The target is a dinitrogenase iron-molybdenum cofactor biosynthesis protein from Bacteroidales.

Target sequence: MKVAITSSGKELTSLPDKRFGRCNYFVIYDTENDSVEVVDNPNRDHNEGAGPAAVQLIASKGAGKIITGHLGDKAATVAKRLGMEMTPLDDNQRSVEEVIQMIRQNN

Starting nanobody, numbered sequentially along the chain: QVQLQESGGGLVQAGGSLRLSCAASGSTLSNLSVGWYRQAPGKQREFVAISIPTQLAYAGSVKGRFTISRDNAKNTVYLQMNSLEPEDTAVYYCNVVRGSAIYWGQGTQVTVSA

Structure prediction before any mutation:
């Protein structure tokens, strides 16, 4: 399964981004291959429809789960209707790579 | 570079039907995520329907009335809109996700009169 994590930077040592639709990057972690793809969020500068379009983007990458701080109601609706799981981001300052390690331990 | 052209909009009375088309050039649409969005006057652009290779999703307000479909031979995605209501009045946009990029069409106007 692929998991999308919102990230403030390109590096896995970056902190996750608390925003979803306007986050800087998505990190797509594949639990089956233990591989990572970093995706620049083309919607971060858009004023309208950023949340639903971001869900569409990560779903097109095959993500079945979202880990992010805030997921607005319209984005959450799209994610739910696409059958995606949504997990709120821990605010304990874990880096993206630490979030990945937690996913790996539970897989 | 993917270019998208919406068509099929127009004026229709409540209860009527329209079929929107989104024709693509510059890339094949098979295996790509395609979406339909709409923007009514004074409102934010909102999700209508999304087709990814394995799943479909619809906004609750259009579920059961609208159907997204593909014709890969024509490199075109459709939005069949039935039982139209005045609240469906908007500019409708299609988009395509290719790699990490999202490509948008210019929009087609749909106006539903009471």
């Amino acid at each position: 399964m692929k998991v999308a994590i919102t990230s403030s930077g390109k590096e896995l040592t970056s902190l996750p981004d608390k925003r979803f639709g306007r986050c800087n990057y998505f990190v797509i972690y594949d639990t089956e291959n233990d591989s990572v793809e970093v995706v620049d969020n083309p919607n971060r500068d858009h004023n309208e429809g950023a949340g639903p379009a971001a869900v569409q983007l990560i779903a097109s990458k095959g993500a079945g789960k979202i880990i992010t701080g805030h997921l607005g109601d319209k984005a959450a609706t799209v994610a739910k209707r696409l059958g995606m799981e949504m997990t709120p981001l821990d605010d304990n300052q874990r880096s993206v790579e630490e979030v990945i390690q937690m996913i790996r331990q539970n897989n | 570079q993917v270019q998208l052209q919406e068509s099929g909009g127009g004026l229709v009375q409540a209860g009527g039907s329209l079929r929107l088309s989104c024709a693509a050039s510059g890339s094949t649409l098979s295996n790509l995520s395609v979406g339909w969005y709409r923007q009514a006057p004074g409102k934010q652009r909102e999700f209508v329907a999304i087709s990814i290779p394995t799943q479909l999703a619809y906004a609750g307000s259009v579920k059961g009335r609208f159907t997204i479909s593909r014709d890969n031979a024509k490199n075109t995605v459709y939005l069949q809109m039935n039982s139209l209501e005045p609240e469906d009045t908007a500019v409708y946009y299609c988009n395509v996700v290719r790699g990490s990029a999202i490509y948008w069409g210019q929009g087609t106007q749909v106006t539903v009169s009471a």

All structures and binding outcomes here are computed predictions, not measurements.

## Mutant 1: Gln55→Lys

My read on Gln55→Lys is a large predicted gain in affinity over the starting design. In the binder's CDR2, glutamine lies against target Leu82 and hydrogen-bonds to its backbone. Lysine keeps the packing, but in this model the bond goes, as does the contact between binder Ile52 and target Ala59. The contacts don't explain the gain. Lys55 is carried forward.

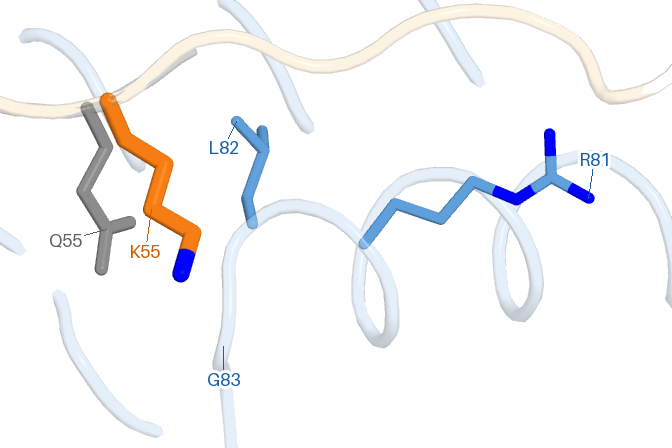
Gln55→Lys, with the old side chain gray, the new one orange, and target Arg81, Leu82 and Gly83 blue. Dashes in these pictures mark polar contacts in a single prediction; the text follows the consensus of the predictions, so the two can differ.

## Mutant 2: Leu56→Phe

For Leu56→Phe, the predicted outcome against the best design so far is a loss. This CDR2 leucine only grazes target Arg81, and the ring adds just a brush with target Leu82. Nothing there clearly accounts for the cost, and leucine stays.

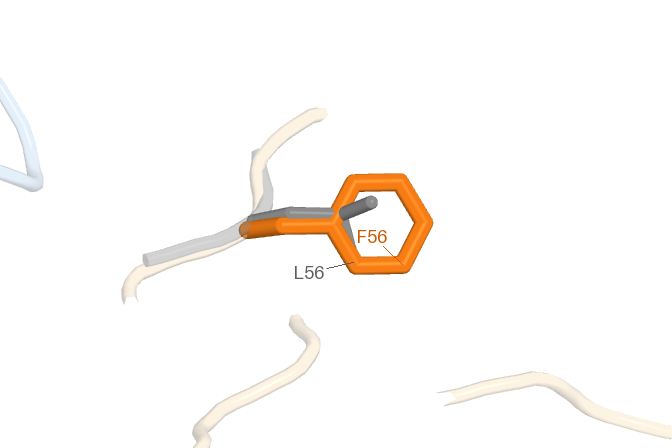
Leu56→Phe, with no target residue near enough to draw.

## Mutant 3: Ser33→Gln

Take Ser33→Gln, which is predicted to hurt binding badly. The CDR1 serine hydrogen-bonds to Gln56 and rests against Ser60, both on a target helix. With glutamine, the binder cannot be placed reliably, perhaps because the longer side chain lacks room. Serine stays.

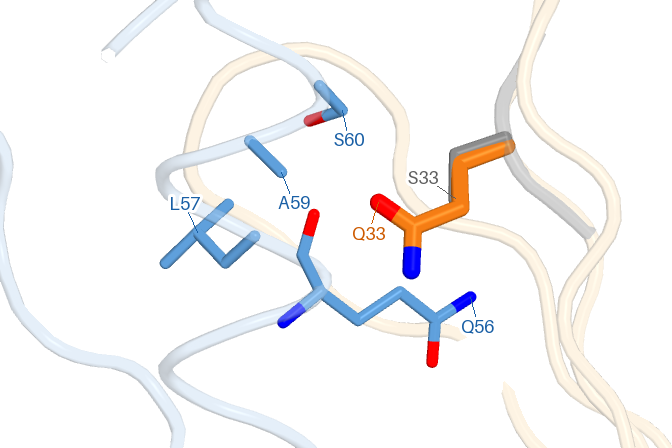
Ser33→Gln laid onto the earlier pose, near target Gln56, Leu57, Ala59 and Ser60.

## Mutant 4: Val97→Ile and Ile102→Thr

Together, Val97→Ile and Ile102→Thr leave the modelled binder about as sticky as before. In CDR3, Ile97 covers target Gln56, Leu57 and Ser60 just as valine does. Ile102 sits against target Pro42 and Ala53, whereas the smaller, more polar threonine only skims Pro42. The substitutions could be individually neutral or could offset each other, and neither is kept.

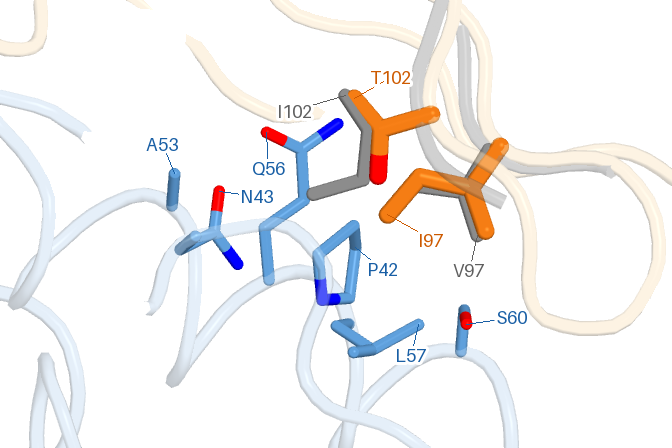
Val97→Ile and Ile102→Thr, with target Pro42, Ala53, Gln56, Leu57 and Ser60.

## Mutant 5: Ser33→Asn

The thing to know about Ser33→Asn is that it greatly weakens the predicted interaction. Serine's contacts with target Gln56 and Ser60 give way to an uncertain binding orientation. Asparagine is shorter than glutamine and can hydrogen-bond, so I suspect even a modest increase in size is too much here. Serine remains.

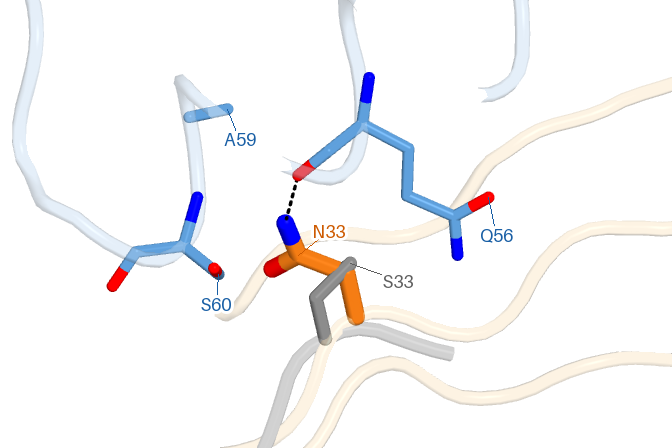
Ser33→Asn beside target Gln56, Ala59 and Ser60.

## Mutant 6: Ser100→Trp

I read Ser100→Trp as a large loss in predicted affinity. This CDR3 serine hydrogen-bonds to target Lys61, and with tryptophan no convincing complex emerges. Losing the hydroxyl and adding a bulky ring could both contribute. The substitution is dropped.

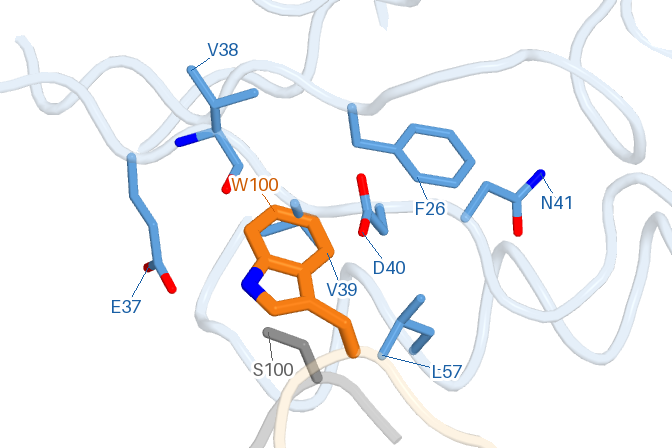
Ser100→Trp laid onto the earlier pose, near target Glu37, Val39, Asp40 and Leu57.

## Mutant 7: Gly99→Leu

Against the best design so far, the computed outcome for Gly99→Leu is a large loss. The CDR3 glycine lightly touches target Leu57 and Lys61, while leucine finds no consistent partner. Elsewhere, binder Lys63 now approaches target Arg81, bringing positive charges together. The loop may need a backbone conformation that glycine adopts easily, and Gly99 stays.

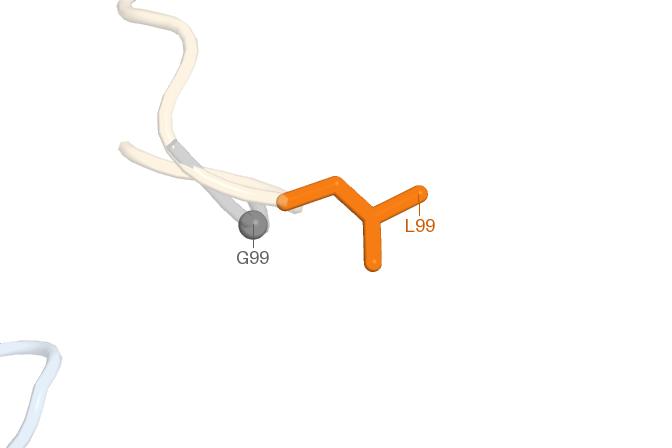
Gly99→Leu, with no target residue within drawing range.

## Mutant 8: Val34→Thr

Consider Val34→Thr, which is predicted to help binding. Both residues at this CDR1 position make only glancing contact with target Gln56, so the interface offers no direct explanation. Threonine has nearly valine's shape with a hydroxyl replacing a methyl, and may act through the binder's own structure. Thr34 joins Lys55.

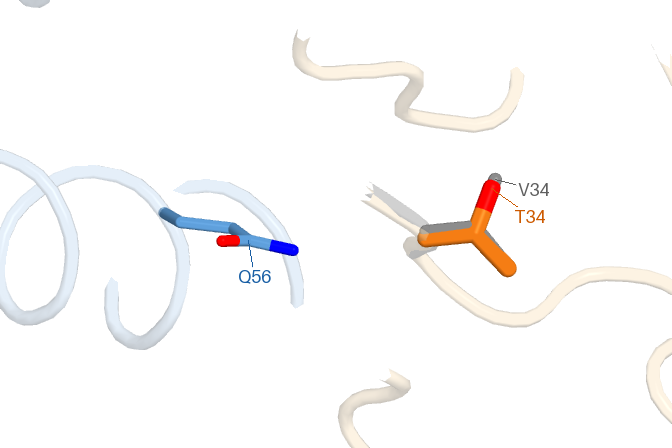
Val34→Thr near target Gln56.

## Mutant 9: Ser100→Tyr

In the model, Ser100→Tyr makes the binder less sticky. Tyrosine hydrogen-bonds to target Glu37 and lies against Glu37, Val39 and Lys61. However, serine's bond to target Lys61 is gone, and binder framework residue Phe47 loses its packing with target Pro52. The new contacts apparently don't repay those losses, so serine stays.

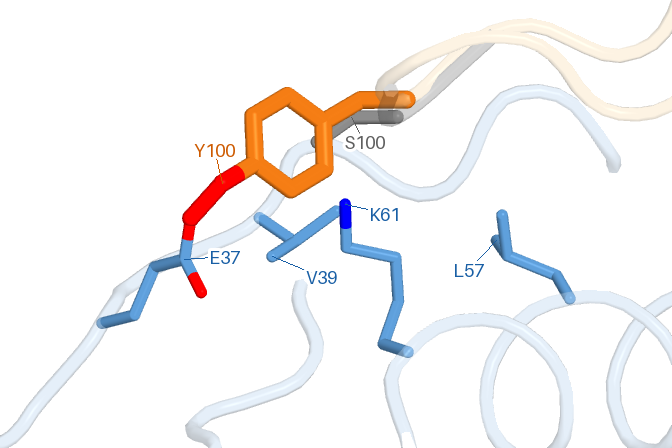
Ser100→Tyr among target Glu37, Val39, Leu57 and Lys61.

## Mutant 10: Ile50→Val and Val97→Ile

The point about Ile50→Val with Val97→Ile is that the pair weakens the predicted interaction. In CDR2, Val50 retains contact with target Gln56 and adds Leu82, while Ile97 keeps valine's partners. Binder Ile102, though, comes away from target Ala53. That hints at shifted packing, but I can't assign it to either substitution. Both are dropped.

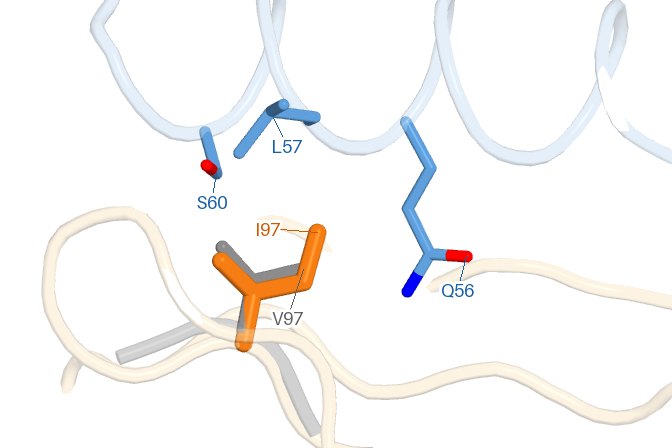
Val97→Ile against target Gln56, Leu57 and Ser60.

## Mutant 11: Lys55→Val and Asn95→Thr

My read on Lys55→Val with Asn95→Thr is a steep fall in predicted affinity. In the best design so far, Lys55 does hydrogen-bond to the backbone of target Leu82, whereas valine can only pack there. In CDR3, Thr95 preserves asparagine's bond to target Gln56, but binder Ile102 loses contact with target Pro42. Either lost contact could matter, and neither substitution is kept.

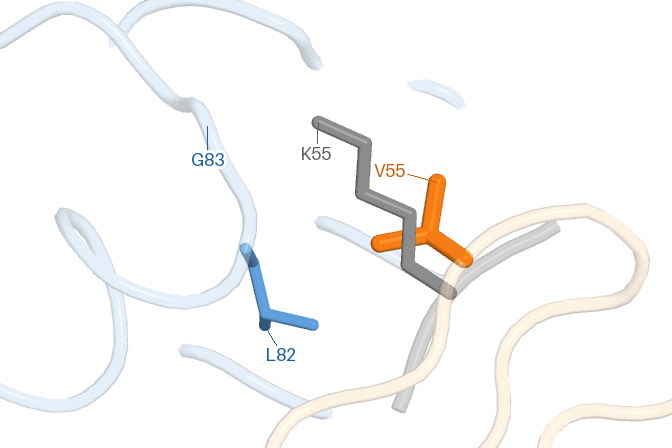
Lys55→Val beside target Leu82 and Gly83.

## Mutant 12: Thr34→Val and Ser100→Ile

For Thr34→Val with Ser100→Ile, the predicted outcome against the best design so far is a large loss. The mutant has no dependable placement on the target. It undoes the earlier gain near target Gln56 and removes the hydroxyl that bonds to target Lys61, so both changes may contribute. Thr34 and Ser100 remain.

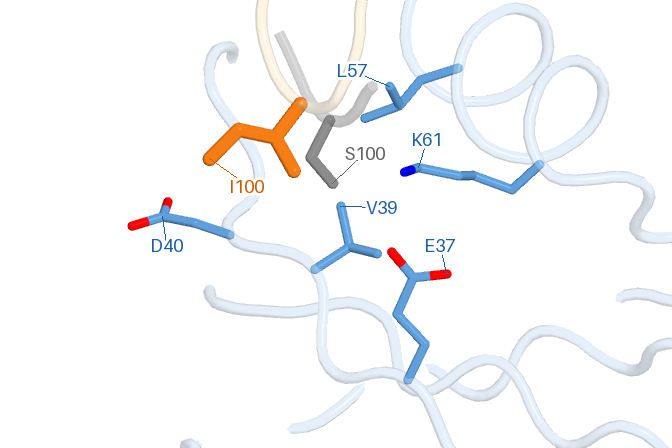
Ser100→Ile near target Glu37, Val39, Asp40, Leu57 and Lys61.

## Mutant 13: Ser33→Asp and Lys55→Tyr

Now take Ser33→Asp with Lys55→Tyr, a pair expected to hurt binding severely. The original side chains hydrogen-bond to target Gln56 and the Leu82 backbone, respectively, and without them the model finds no trustworthy arrangement. Position 33's earlier sensitivity makes aspartate a suspect, although tyrosine is not tested alone. Both are discarded.

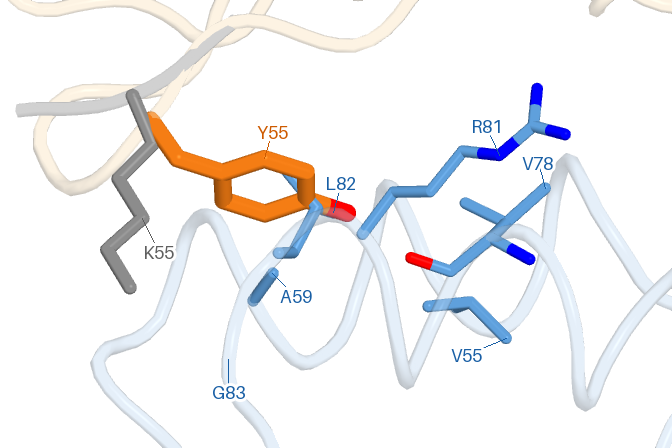
Lys55→Tyr laid onto the earlier pose, near target Val78, Arg81, Leu82 and Gly83.

## Mutant 14: Ser100→Glu

Ser100→Glu renders the modelled binder less sticky. Glutamate could in principle pair with target Lys61, but it gives up serine's bond there and lies against target Val39, close to the acidic Glu37 and Asp40. Charge repulsion plausibly adds to the cost of the missing bond. Serine is retained.

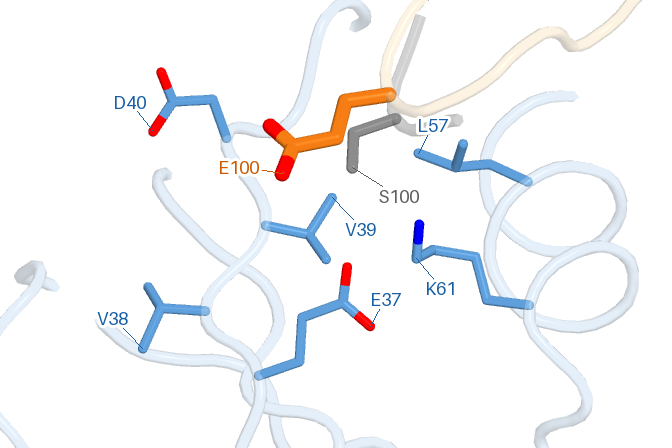
Ser100→Glu among target Glu37, Val39, Asp40 and Lys61.

## Mutant 15: Ile52→Val and Pro53→Phe

What matters about Ile52→Val with Pro53→Phe is that together they strengthen the predicted interaction. In CDR2, the smaller valine keeps isoleucine's contacts with target Ala59 and Leu82. Phenylalanine reaches target Ser60, where proline has no lasting contact. The gain could come from the ring, a freer backbone or valine's fit. Both substitutions are carried forward.

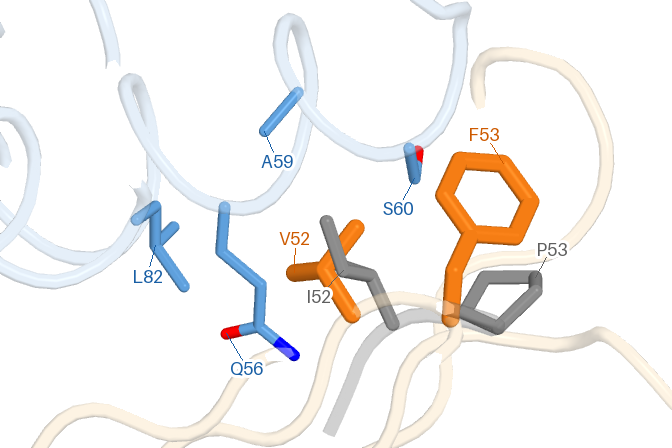
Ile52→Val and Pro53→Phe, with target Gln56, Ala59, Ser60 and Leu82.

## Mutant 16: Phe53→Ser

I read Phe53→Ser as making no real difference to predicted affinity. Serine gives up the contact with target Ser60, so the ring looks dispensable. The preceding gain more likely reflects Val52 or the removal of proline. Phe53 stays.

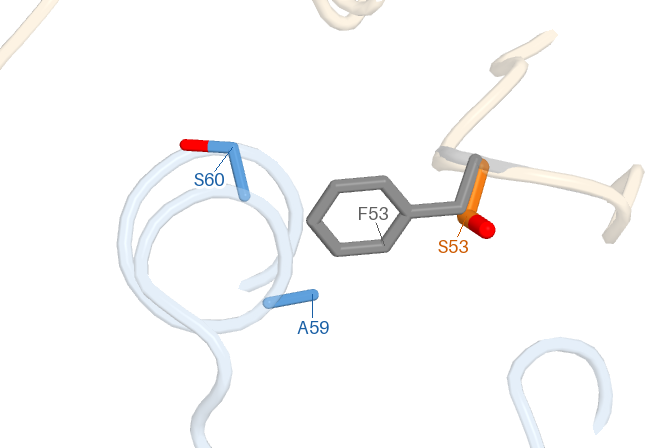
Phe53→Ser near target Ala59 and Ser60.

## Mutant 17: Leu56→Val

Compared with the best design so far, Leu56→Val is a predicted wash. Either side chain merely brushes target Arg81 and Leu82. Binder Ile50 picks up packing with target Pro52, with no evident benefit, and leucine is kept.

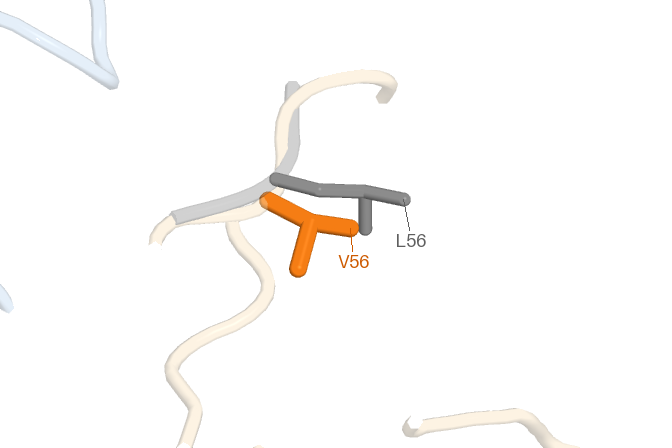
Leu56→Val, with no target residue close enough to show.

## Mutant 18: Ser33→Phe

Let's look at Ser33→Phe, which is predicted to damage binding heavily. The ring rests against target Ser60 but cannot supply serine's hydrogen bond to target Gln56. Like the other replacements here, it suggests a need for a small hydroxyl side chain. Serine stays.

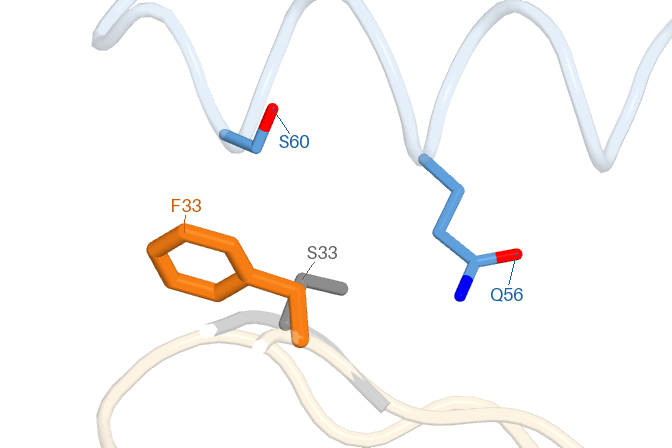
Ser33→Phe beside target Gln56 and Ser60.

## Mutant 19: Thr34→Ser

In the model, Thr34→Ser makes the binder neither noticeably more nor less sticky. Both residues only graze target Gln56. Since serine roughly matches threonine, which outperforms valine, the hydroxyl may matter more than the branching. Thr34 is retained.

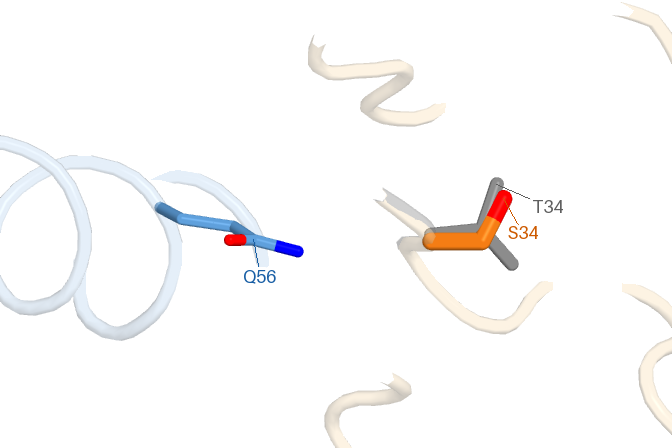
Thr34→Ser near target Gln56.

## The resulting design

The best design overall is mutant 15, carrying Val34→Thr, Ile52→Val, Pro53→Phe and Gln55→Lys. Its predicted binding is far better than the starting nanobody's, and its interface is modelled with confidence.

Final sequence: QVQLQESGGGLVQAGGSLRLSCAASGSTLSNLSTGWYRQAPGKQREFVAISVFTKLAYAGSVKGRFTISRDNAKNTVYLQMNSLEPEDTAVYYCNVVRGSAIYWGQGTQVTVSA

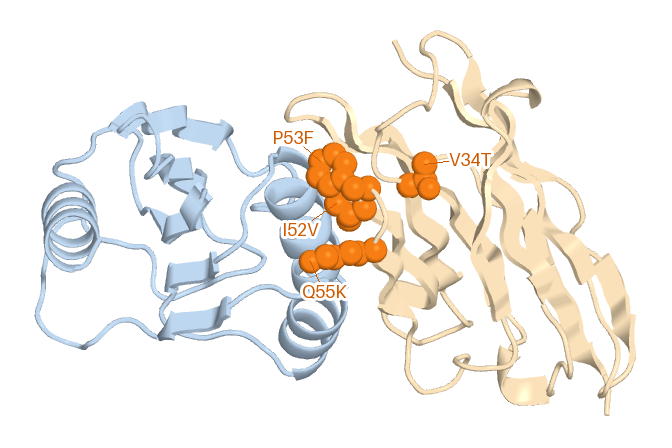
The final complex, with the target pale blue, the binder pale orange and the side chains that differ from the start as orange spheres.

## What this target wants

The predictions favor a binder that surrounds target Gln56 with hydrogen-bonding side chains, here Ser33, Tyr37 and Asn95. Hydrophobic packing flanks that polar center. Binder Phe47, Ile50, Val52 and Ala57 cover the patch around target Val78 and Leu82, Val97 lies along the helix bearing Gln56, and Ile102 meets target Pro42 and Ala53. Binder Gln39 hydrogen-bonds to target Glu48, and binder Glu46 forms a salt bridge with target Lys74, though no mutant tests these framework contacts.

In the binder's loops, the predictions favor lysine at 55, beside the backbone of target Leu82, and a small hydroxyl residue at 34. They also favor valine at 52 combined with phenylalanine or serine at 53. Position 56 accepts leucine or valine, while phenylalanine fares worse.

The predictions argue against enlarging Ser33 or Gly99, and against putting bulky or acidic residues at 100, where serine bonds to target Lys61. At Ser33 and Ser100 alike, they prefer a small, well-placed hydrogen-bonding group to added contact surface.